Cas8c, also called Csd1, is a subunit of the type I-C CRISPR surveillance complex. The target here came from the Prevotellaceae protein and may represent a single domain of it. The site was a helical surface formed by two stretches that lie far apart in the sequence.

Target sequence: MNKKIKIMLDESNTNQGYLCGRLFAVLDRIQELAKEKSSIHERYMNAASATPASVFPTILNLSSHHMEKLEGKKNIYEKIKQEIIDKIPAAGFPAHLDLLDQGRFFIGYYHQRQDFFTKKEKENKK

Starting minibinder, 65 residues: MKLLSDKEFEKYRKKLSKHPEEQQLLKLIMKFQKRFKKGKKDMSKEEKEVFKELIKQLKEMIKNL

In silico complex, binder last:
């Protein structure tokens, strides 16, 4: 067990790049749990990090199908997804992220991924 | 703050040749370095923090390949 894993995820952060990165991680995780062979992160991450509005509607639609395959975990991931979406303006996803916010996208993505696995203490094998 | 050298970029590019998602992180780090190489001392606090975190994530990713 890692002793005390430092919490990296900033749940109060409203930066649109960071939020889009978090959302992308959630949608990618849902696909993983649905046992899909295709990879949202492989196909869409570059576009999602640069022009979120161009791809998130498609990815959200795909995720809704994957979500239906998540039995006992559906409520957990739906809650996280909705919390993130609630912080994105009603006008929609950003059309473009500048370089700094693209960086924040990747950081939000990795912070959210880390949070998914904090409860599973893989470090104990060390 | 340490910037990645051309040798380090090529080393990481080779290691990531079959990992498209991870290549995107490396490409982003390269864009940051190119943008700031002439104005490194002018990098904002936020830009430095983001860049440092990106480097950290790249190194962790390489470690876990």
């Amino acid at each position: 067990m890692n002793k005390k894993i430092k919490i990296m995820l900033d749940e109060s952060n409203t930066n649109q790049g960071y939020l889009c990165g978090r959302l992308f991680a959630v949608l990618d995780r849902i696909q993983e749990l649905a046992k899909e062979k295709s990879s949202i992160h492989e196909r869409y991450m570059n576009a999602a990090s640069a022009t979120p509005a161009s791809v998130f509607p498609t990815i959200l639609n795909l995720s809704s199908h994957h979500m239906e395959k998540l039995e006992g975990k559906k409520n957990i991931y739906e809650k996280i997804k909705q919390e993130i979406i609630d912080k994105i303006p009603a006008a929609g996803f950003p059309a473009h992220l500048d370089l700094l916010d693209q960086g924040r996208f990747f950081i939000g993505y990795y912070h959210q991924r880390q949070d998914f696995f904090t409860k599973k203490e893989k470090e104990n094998k060390k | 703050m340490k910037l990645l050298s051309d040798k380090e970029f090529e080393k990481y590019r080779k290691k990531l040749s079959k990992h498209p998602e991870e290549q995107q992180l490396l490409k982003l780090i390269m864009k940051f370095q190119k943008r700031f190489k002439k104005g490194k001392k002018d990098m904002s606090k936020e830009e430095k923090e983001v860049f440092k975190e990106l480097i950290k994530q790249l190194k962790e990713m390489i470690k876990n390949l």

Binding was never measured; all structures and effects described here came from computational prediction.

One side of the site comprised target residues H41, E42, M45 and N46, and the other ran from L99 to H111. The binder's second helix spanned both, placing P20, E21 and Q24 by the first stretch, L25 and L28 against target F106, and K31, F32 and R35 around target L99. Its third helix laid V50, E53, L54, Q57 and M61 along the second stretch. Each variant was built on and compared with the current lead, initially the starting design.

The first variant combined P20H and Q24N, and predicted binding was greatly reduced. In the starting binder, P20 rested against target E42, while Q24 touched target F106 and hydrogen-bonded to the backbone of target N46. The shorter asparagine might not have reached that backbone, but the variant could not be placed reliably, so the cause remained open.

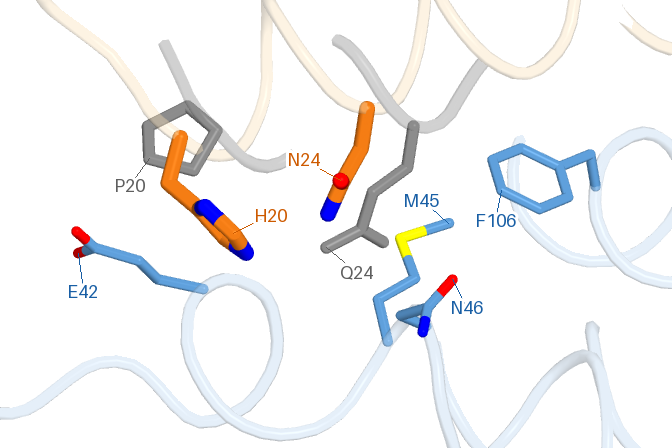
Q24N and P20H are laid onto the earlier design's pose, with old side chains in gray, new ones in orange and target E42, M45, N46 and F106 in blue. Throughout, dashed lines are the polar contacts of just the one model drawn; the text follows the consensus of the predictions, so the two can differ.

With V50Y, E53Y, L54I and Q57I in the third helix, computed binding went down sharply. Binder V50 had fitted among target L100, G103 and I107, with binder L54 also over G103 and binder E53 hydrogen-bonded to target H111. No dependable complex emerged. Glycine lets a partner helix approach closely, so a tyrosine facing it may have been too bulky, although no mutation could be singled out.

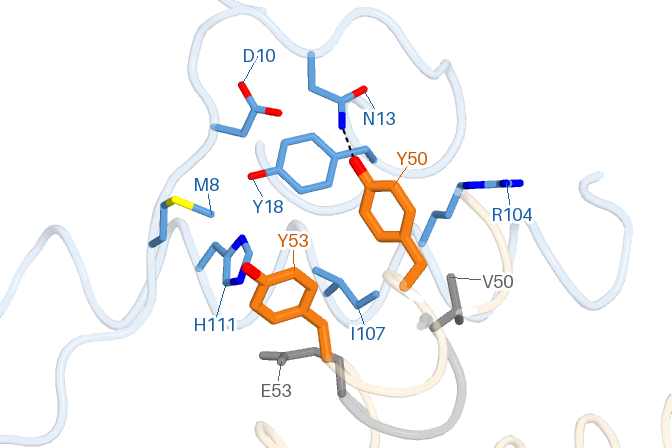
V50Y and E53Y are shown with target residues including R104, I107 and H111.

The pair V50L and L54M was predicted to weaken binding severely. Binder position 50 exchanged target I107 for R104, and position 54 moved from target G103 to I107. Elsewhere, binder Q24 lost its hold on target N46. Both replacements were hydrophobic, which suggested a problem of shape, perhaps because longer side chains changed how the helices sat.

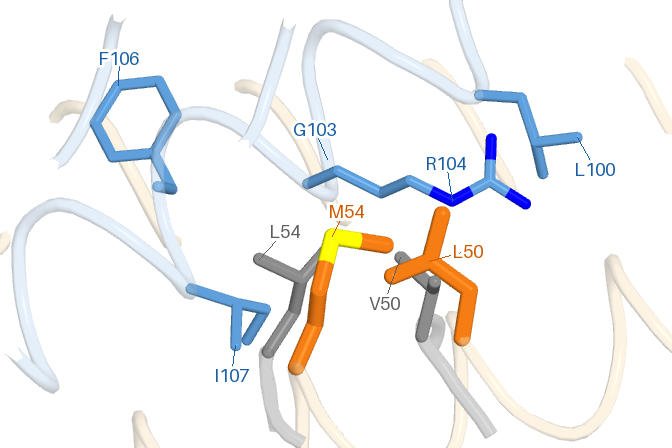
V50L and L54M appear beside target L100, G103, R104 and I107.

Q24L together with E46D increased predicted affinity, and this variant became the current lead. Binder L24 gave up the backbone hydrogen bond but stayed against target N46 and F106 and added M45. Binder D46 formed a salt bridge with target R104, which the glutamate had only grazed. Leucine plausibly suited the nonpolar methionine and phenylalanine better than an amide did, but its contribution could not be separated from that of the new charge pair.

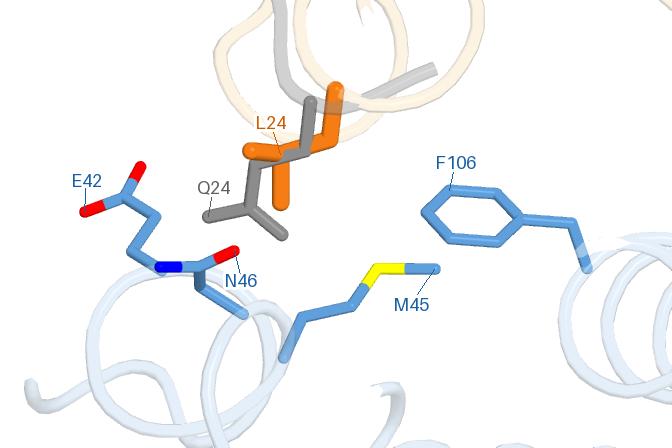
Q24L is shown among target E42, M45, N46 and F106.

Introducing L24E and R35E was predicted to diminish binding greatly. The binder no longer took up a well-defined position. In the current lead, L24 lay against target M45 and F106, and R35 against target L99. A carboxylate is costly to withdraw from water without a polar partner, which may explain why these nonpolar surroundings were unwelcoming.

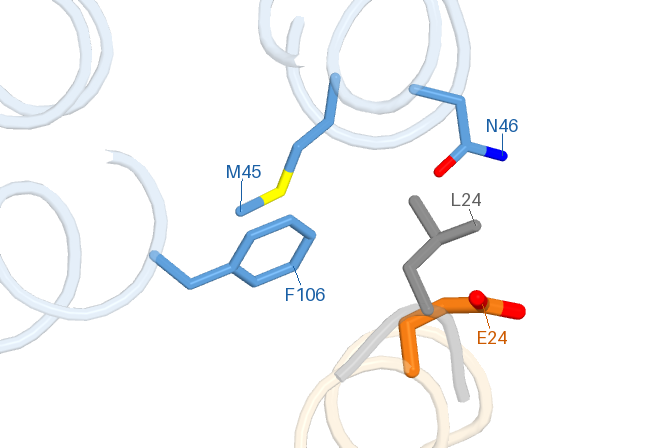
L24E is drawn with target M45, N46 and F106.

For E22Y with F32W, predicted affinity decreased steeply. Binder E22 had brushed target Y110, and its replacement found no lasting partner. Binder W32 kept target L99 and extended to L100, while binder L28 also reached L99. These contacts did not explain the loss, a reminder that touching more of a target need not improve a design.

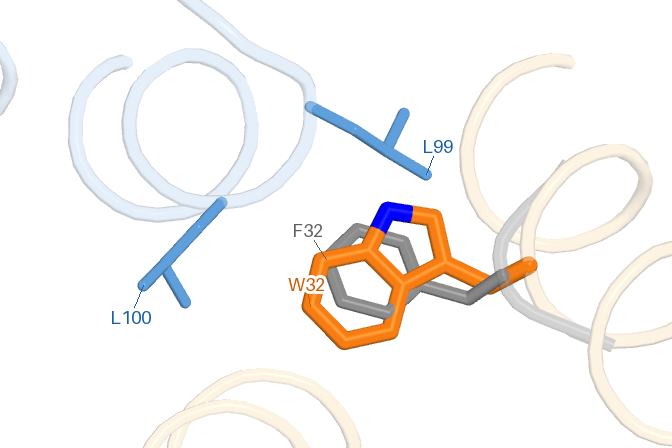
F32W is seen next to target L99 and L100.

The next variant carried L25D and L28I, and its computed binding went far down. Both binder positions still met target F106, but D25 lost target Y110 and I28 lost target Q102. Aspartate put a short, charged group where leucine had bridged aromatic rings, and isoleucine moved the branch nearer the backbone. Either could have loosened the fit around F106.

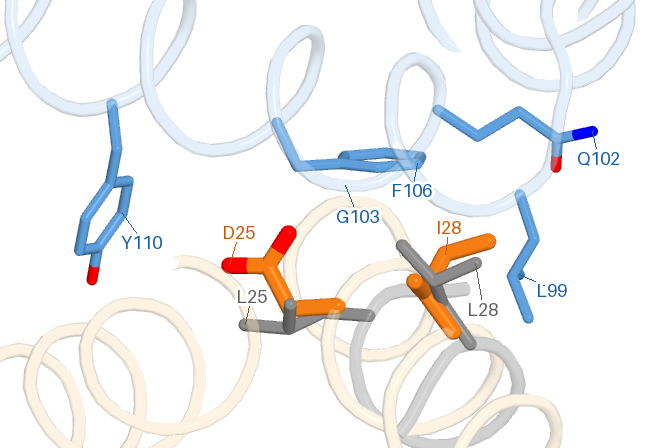
L28I and L25D are shown with target residues including Q102, F106 and Y110.

When F32Y was paired with L54K, predicted binding was strongly reduced. No trustworthy arrangement of the two chains was found. Binder L54 had covered target G103 and I107, neither of which offers a side chain to compensate a buried charge. Lysine was therefore a plausible culprit, though the hydroxyl added at binder position 32, near target L99, could also have mattered.

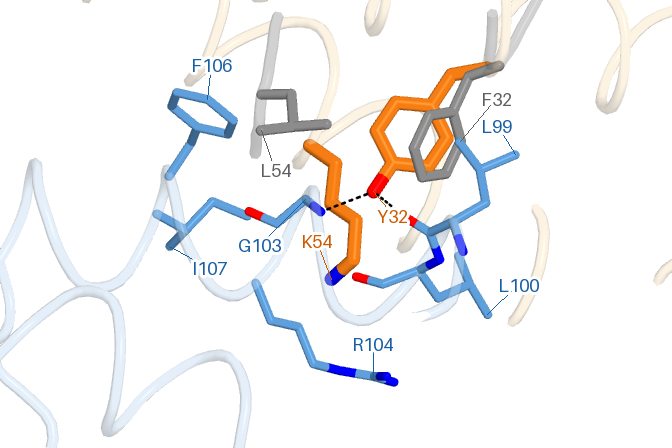
F32Y and L54K appear with target residues including L99, G103 and I107.

L28V combined with Q57E lowered predicted affinity. Binder V28 stayed on target F106 but, like isoleucine before it, fell short of target Q102. Binder E57 remained against target Y110 while losing the hydrogen bond that glutamine had made to target Q114. The shorter reach at one position or the exchange of an amide for a charge at the other might have been responsible.

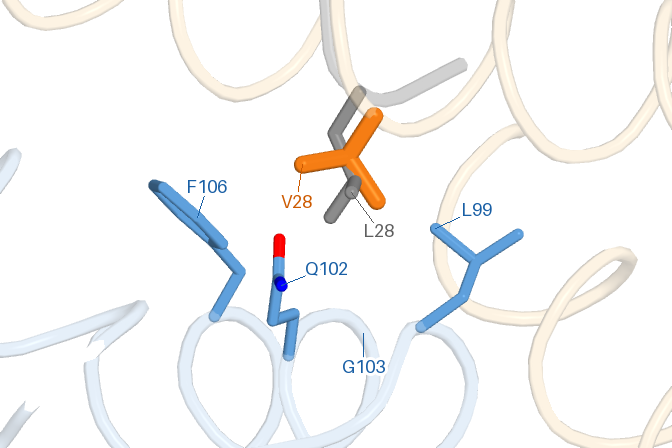
L28V is shown beside target L99, Q102, G103 and F106.

Together, P20V, L28G, K31Y and E60D were predicted to weaken binding drastically. The variant's placement was too uncertain for new contacts to be read. Glycine removed the binder side chain that had lain on target Q102 and F106, and it also tends to destabilize helices. That was a reasonable explanation, but the binder residues facing target E42, L99 and Q114 had changed too.

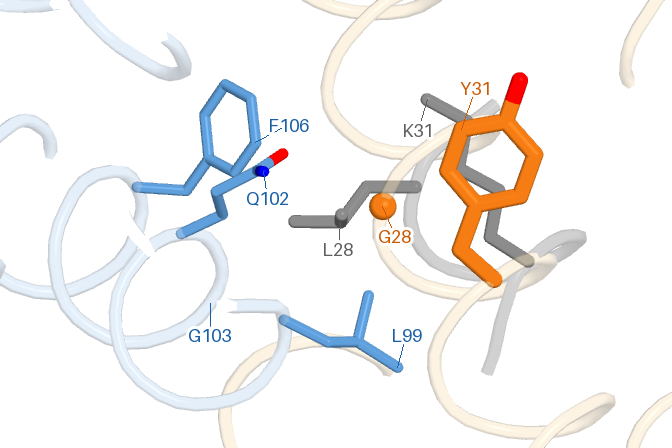
L28G and K31Y are drawn with target L99, Q102, G103 and F106.

A variant bearing S17A, E21P, L24H and F32M showed a large drop in computed binding. Binder position 17, in a loop, had no stable contact before or after, and M32 kept target L99. Binder P21 gained target M45 as H24 lost it. The whole binder shifted, bringing its F51 and L54 onto target L100 and breaking the salt bridge to target R104. A proline within the helix, or a polar ring in place of leucine, could have prompted the move.

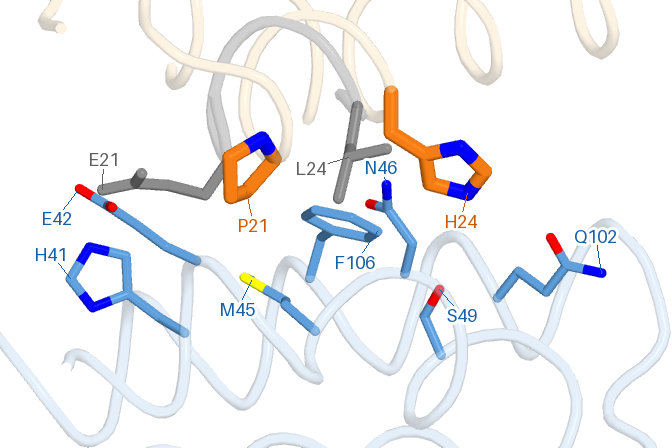
E21P and L24H appear with target residues including H41, M45, N46 and F106.

With E21Y and L24V, predicted binding was reduced. Binder E21 had touched only target H41 in the current lead, whereas the tyrosine also reached target M45, F106 and Y109. The smaller binder V24 lost M45, however, and in the third helix E53 lost its hydrogen bond to target H111 and L54 left target I107. The added aromatic contacts apparently did not make up for these losses.

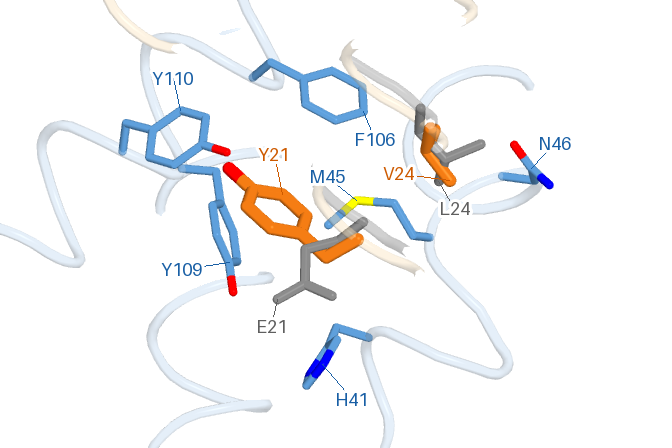
E21Y and L24V are seen with target residues including H41, M45, F106 and Y109.

P20L and L24F were predicted to diminish binding substantially. Binder position 20 came away from target E42, and F24 kept target N46 and F106 but not M45. The binder settled differently, gaining a salt bridge from its R13 to target E42 while losing the one to target R104. Phenylalanine may have been too large for the space leucine had filled, though removing the proline could also have altered the fit.

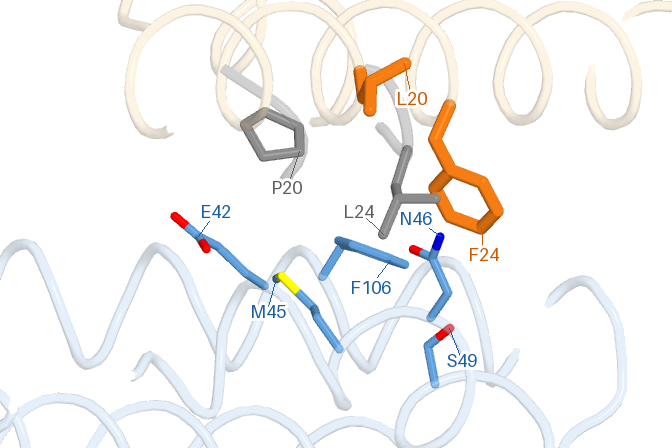
L24F and P20L are shown with target residues including E42, M45, N46 and F106.

Under the combination L24N, L28Y, F32M and E53M, computed binding went down. Binder N24 left target N46 and hydrogen-bonded to the backbone of target H41, while binder Y28 bonded to the backbone of target L99 and G103. Binder M32 stayed on L99, and M53 kept target I107 without the bond to H111. The contacts gave no clear explanation, although new hydrogen bonds may do little more than repay the cost of taking polar groups out of water.

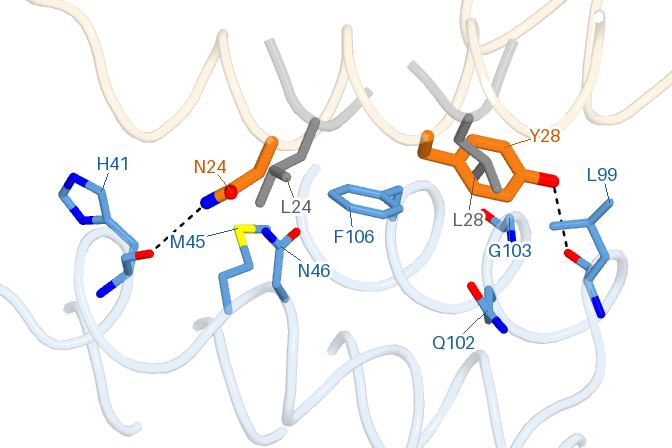
L28Y and L24N are drawn with target residues including H41, M45, L99, G103 and F106.

The mutations L25I, F32Y, E53V and M61L greatly decreased predicted affinity. All four binder positions kept their packing partners, and Y32 added a hydrogen bond to the backbone of target L99. Binder V53 could not bond to target H111, and binder L54 lost target I107. Such modest changes did not readily account for so large an effect.

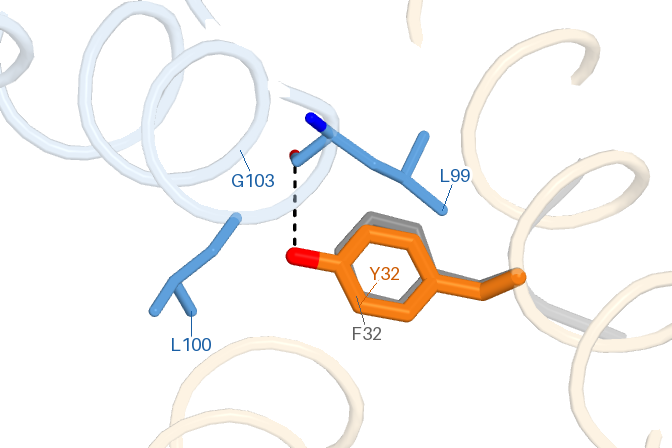
F32Y appears next to target L99, L100 and G103.

For L25Y, R35K, V50L and E53N, predicted binding was much reduced. Binder Y25 lost target Y110, and binder K35 and N53 only skimmed target L99 and I107, respectively. Binder L50 left target G103 and I107, binder L24 left target F106, and the salt bridge to target R104 disappeared. Leucine at position 50 had now missed I107 twice, suggesting that valine fitted better, though neither variant isolated that mutation.

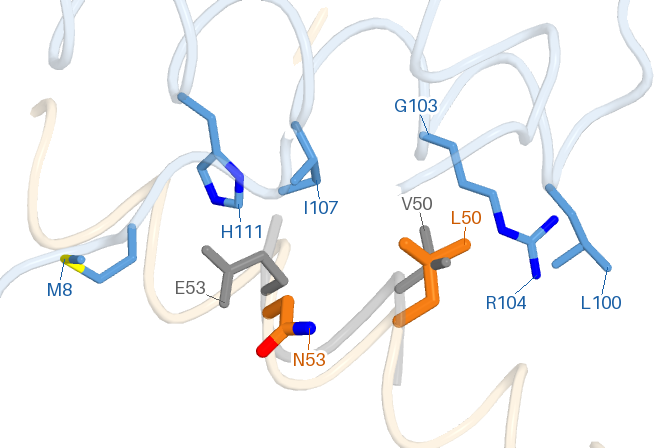
V50L and E53N are shown with target residues including L100, G103, R104 and I107.

E21V, K27R, D46E and Q57I together were predicted to boost binding, and the variant became the current lead. Binder V21 kept target H41 and added M45, while binder I57 traded the hydrogen bond to target Q114 for contact with target I107, still touching Y110. The restored binder E46 preserved the salt bridge to target R104, and R27 just brushed target N46. At target Y110, binder E60 gained a hydrogen bond and L25 lost contact. Compact nonpolar side chains at 21 and 57 plausibly covered the target's hydrophobic surface better, but no single mutation could be credited.

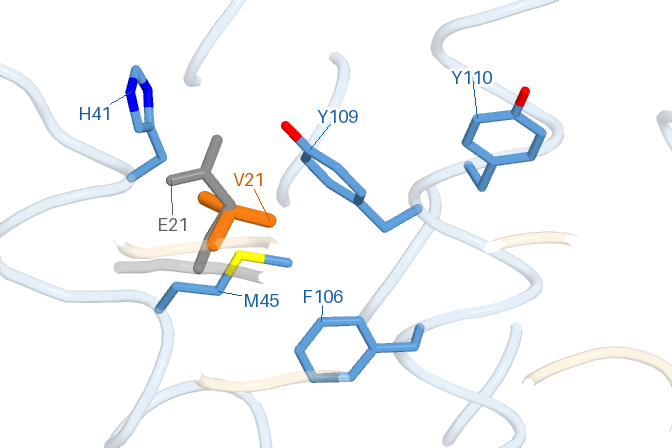
E21V is seen among target H41, M45, F106, Y109 and Y110.

With R35Y and E53D, predicted binding was essentially unchanged, and the current lead was kept. Binder Y35 lay against target L99 as arginine had. Binder D53 retained target I107 but lost the hydrogen bond to target H111. Unless the two effects cancelled, neither that bond nor the positive charge at position 35 was contributing much.

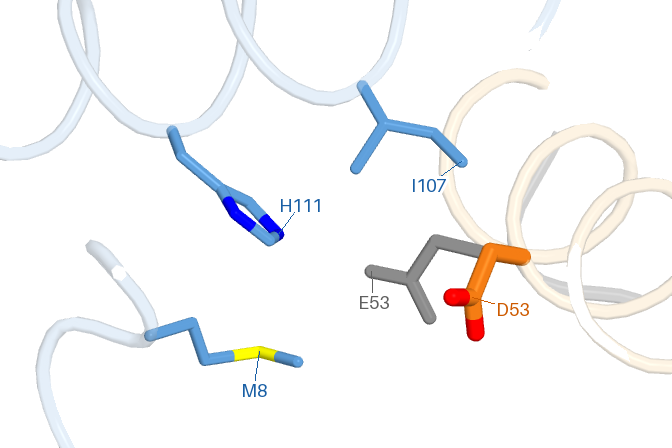
E53D is drawn with target M8, I107 and H111.

E53T paired with M61Q was predicted to strengthen binding, making this variant the current lead. Binder T53 stayed on target I107 without bonding to H111, and Q61 took methionine's place against target Y110. That tyrosine also regained binder L25 and switched its hydrogen bond from binder E60 to E22. The gain may have come from this rearrangement or from removing a charge beside I107; the two mutations were not tested apart.

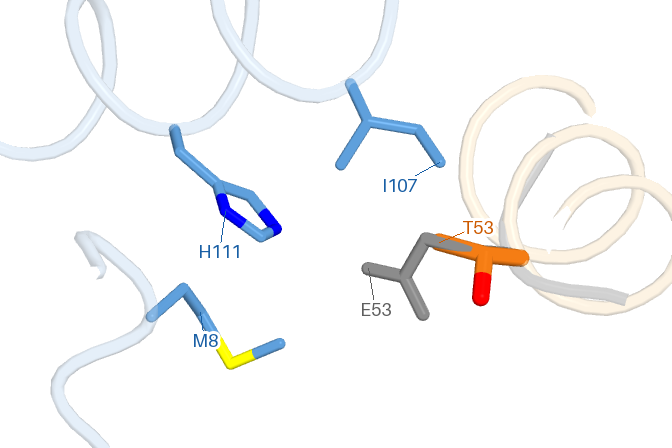
E53T is shown beside target M8, I107 and H111.

This last variant was the best overall, with a confidently modelled interface and predicted binding far better than that of the starting design. It carried E21V, Q24L, K27R, E53T, Q57I and M61Q, position 46 having returned to glutamate.

Final minibinder: MKLLSDKEFEKYRKKLSKHPVEQLLLRLIMKFQKRFKKGKKDMSKEEKEVFKTLIKILKEQIKNL

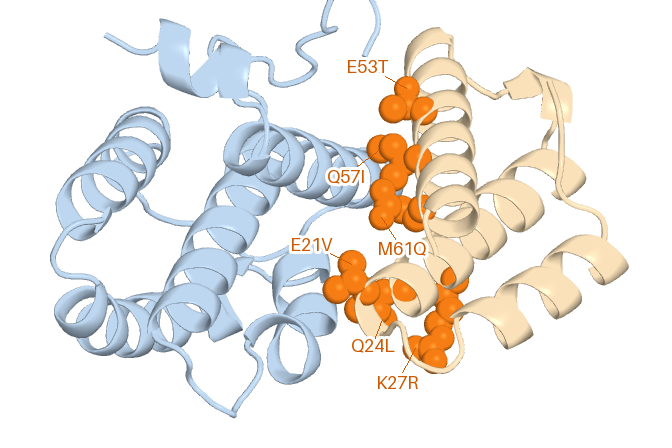
The whole final complex is shown with the target in pale blue, the binder in pale orange and the side chains that differ from the start as orange spheres.

The predictions favored a binder that covered target M45, G103, F106, I107 and Y110 with closely fitted aliphatic side chains. On the binder's second helix, that meant valine at 21 and leucines at 24, 25 and 28, with P20 by target E42 and F32 by target L99. On the third, it meant V50 and L54 over target G103 and I107, isoleucine at 57, and an acidic residue at 46 to pair with target R104. The margins were more tolerant: binder position 35 accepted arginine or tyrosine, and neutral polar residues served at 53 and 61, with no apparent need for a hydrogen bond to target H111.

Because every variant carried several mutations, these preferences remained inferences. The predictions went against variants that put a charge at binder positions 24, 25 or 54, enlarged V50, introduced proline or glycine into the second helix, or replaced P20, L28 or F32. On the whole, they favored nonpolar side chains of matching size and shape over extra bulk or additional hydrogen bonds.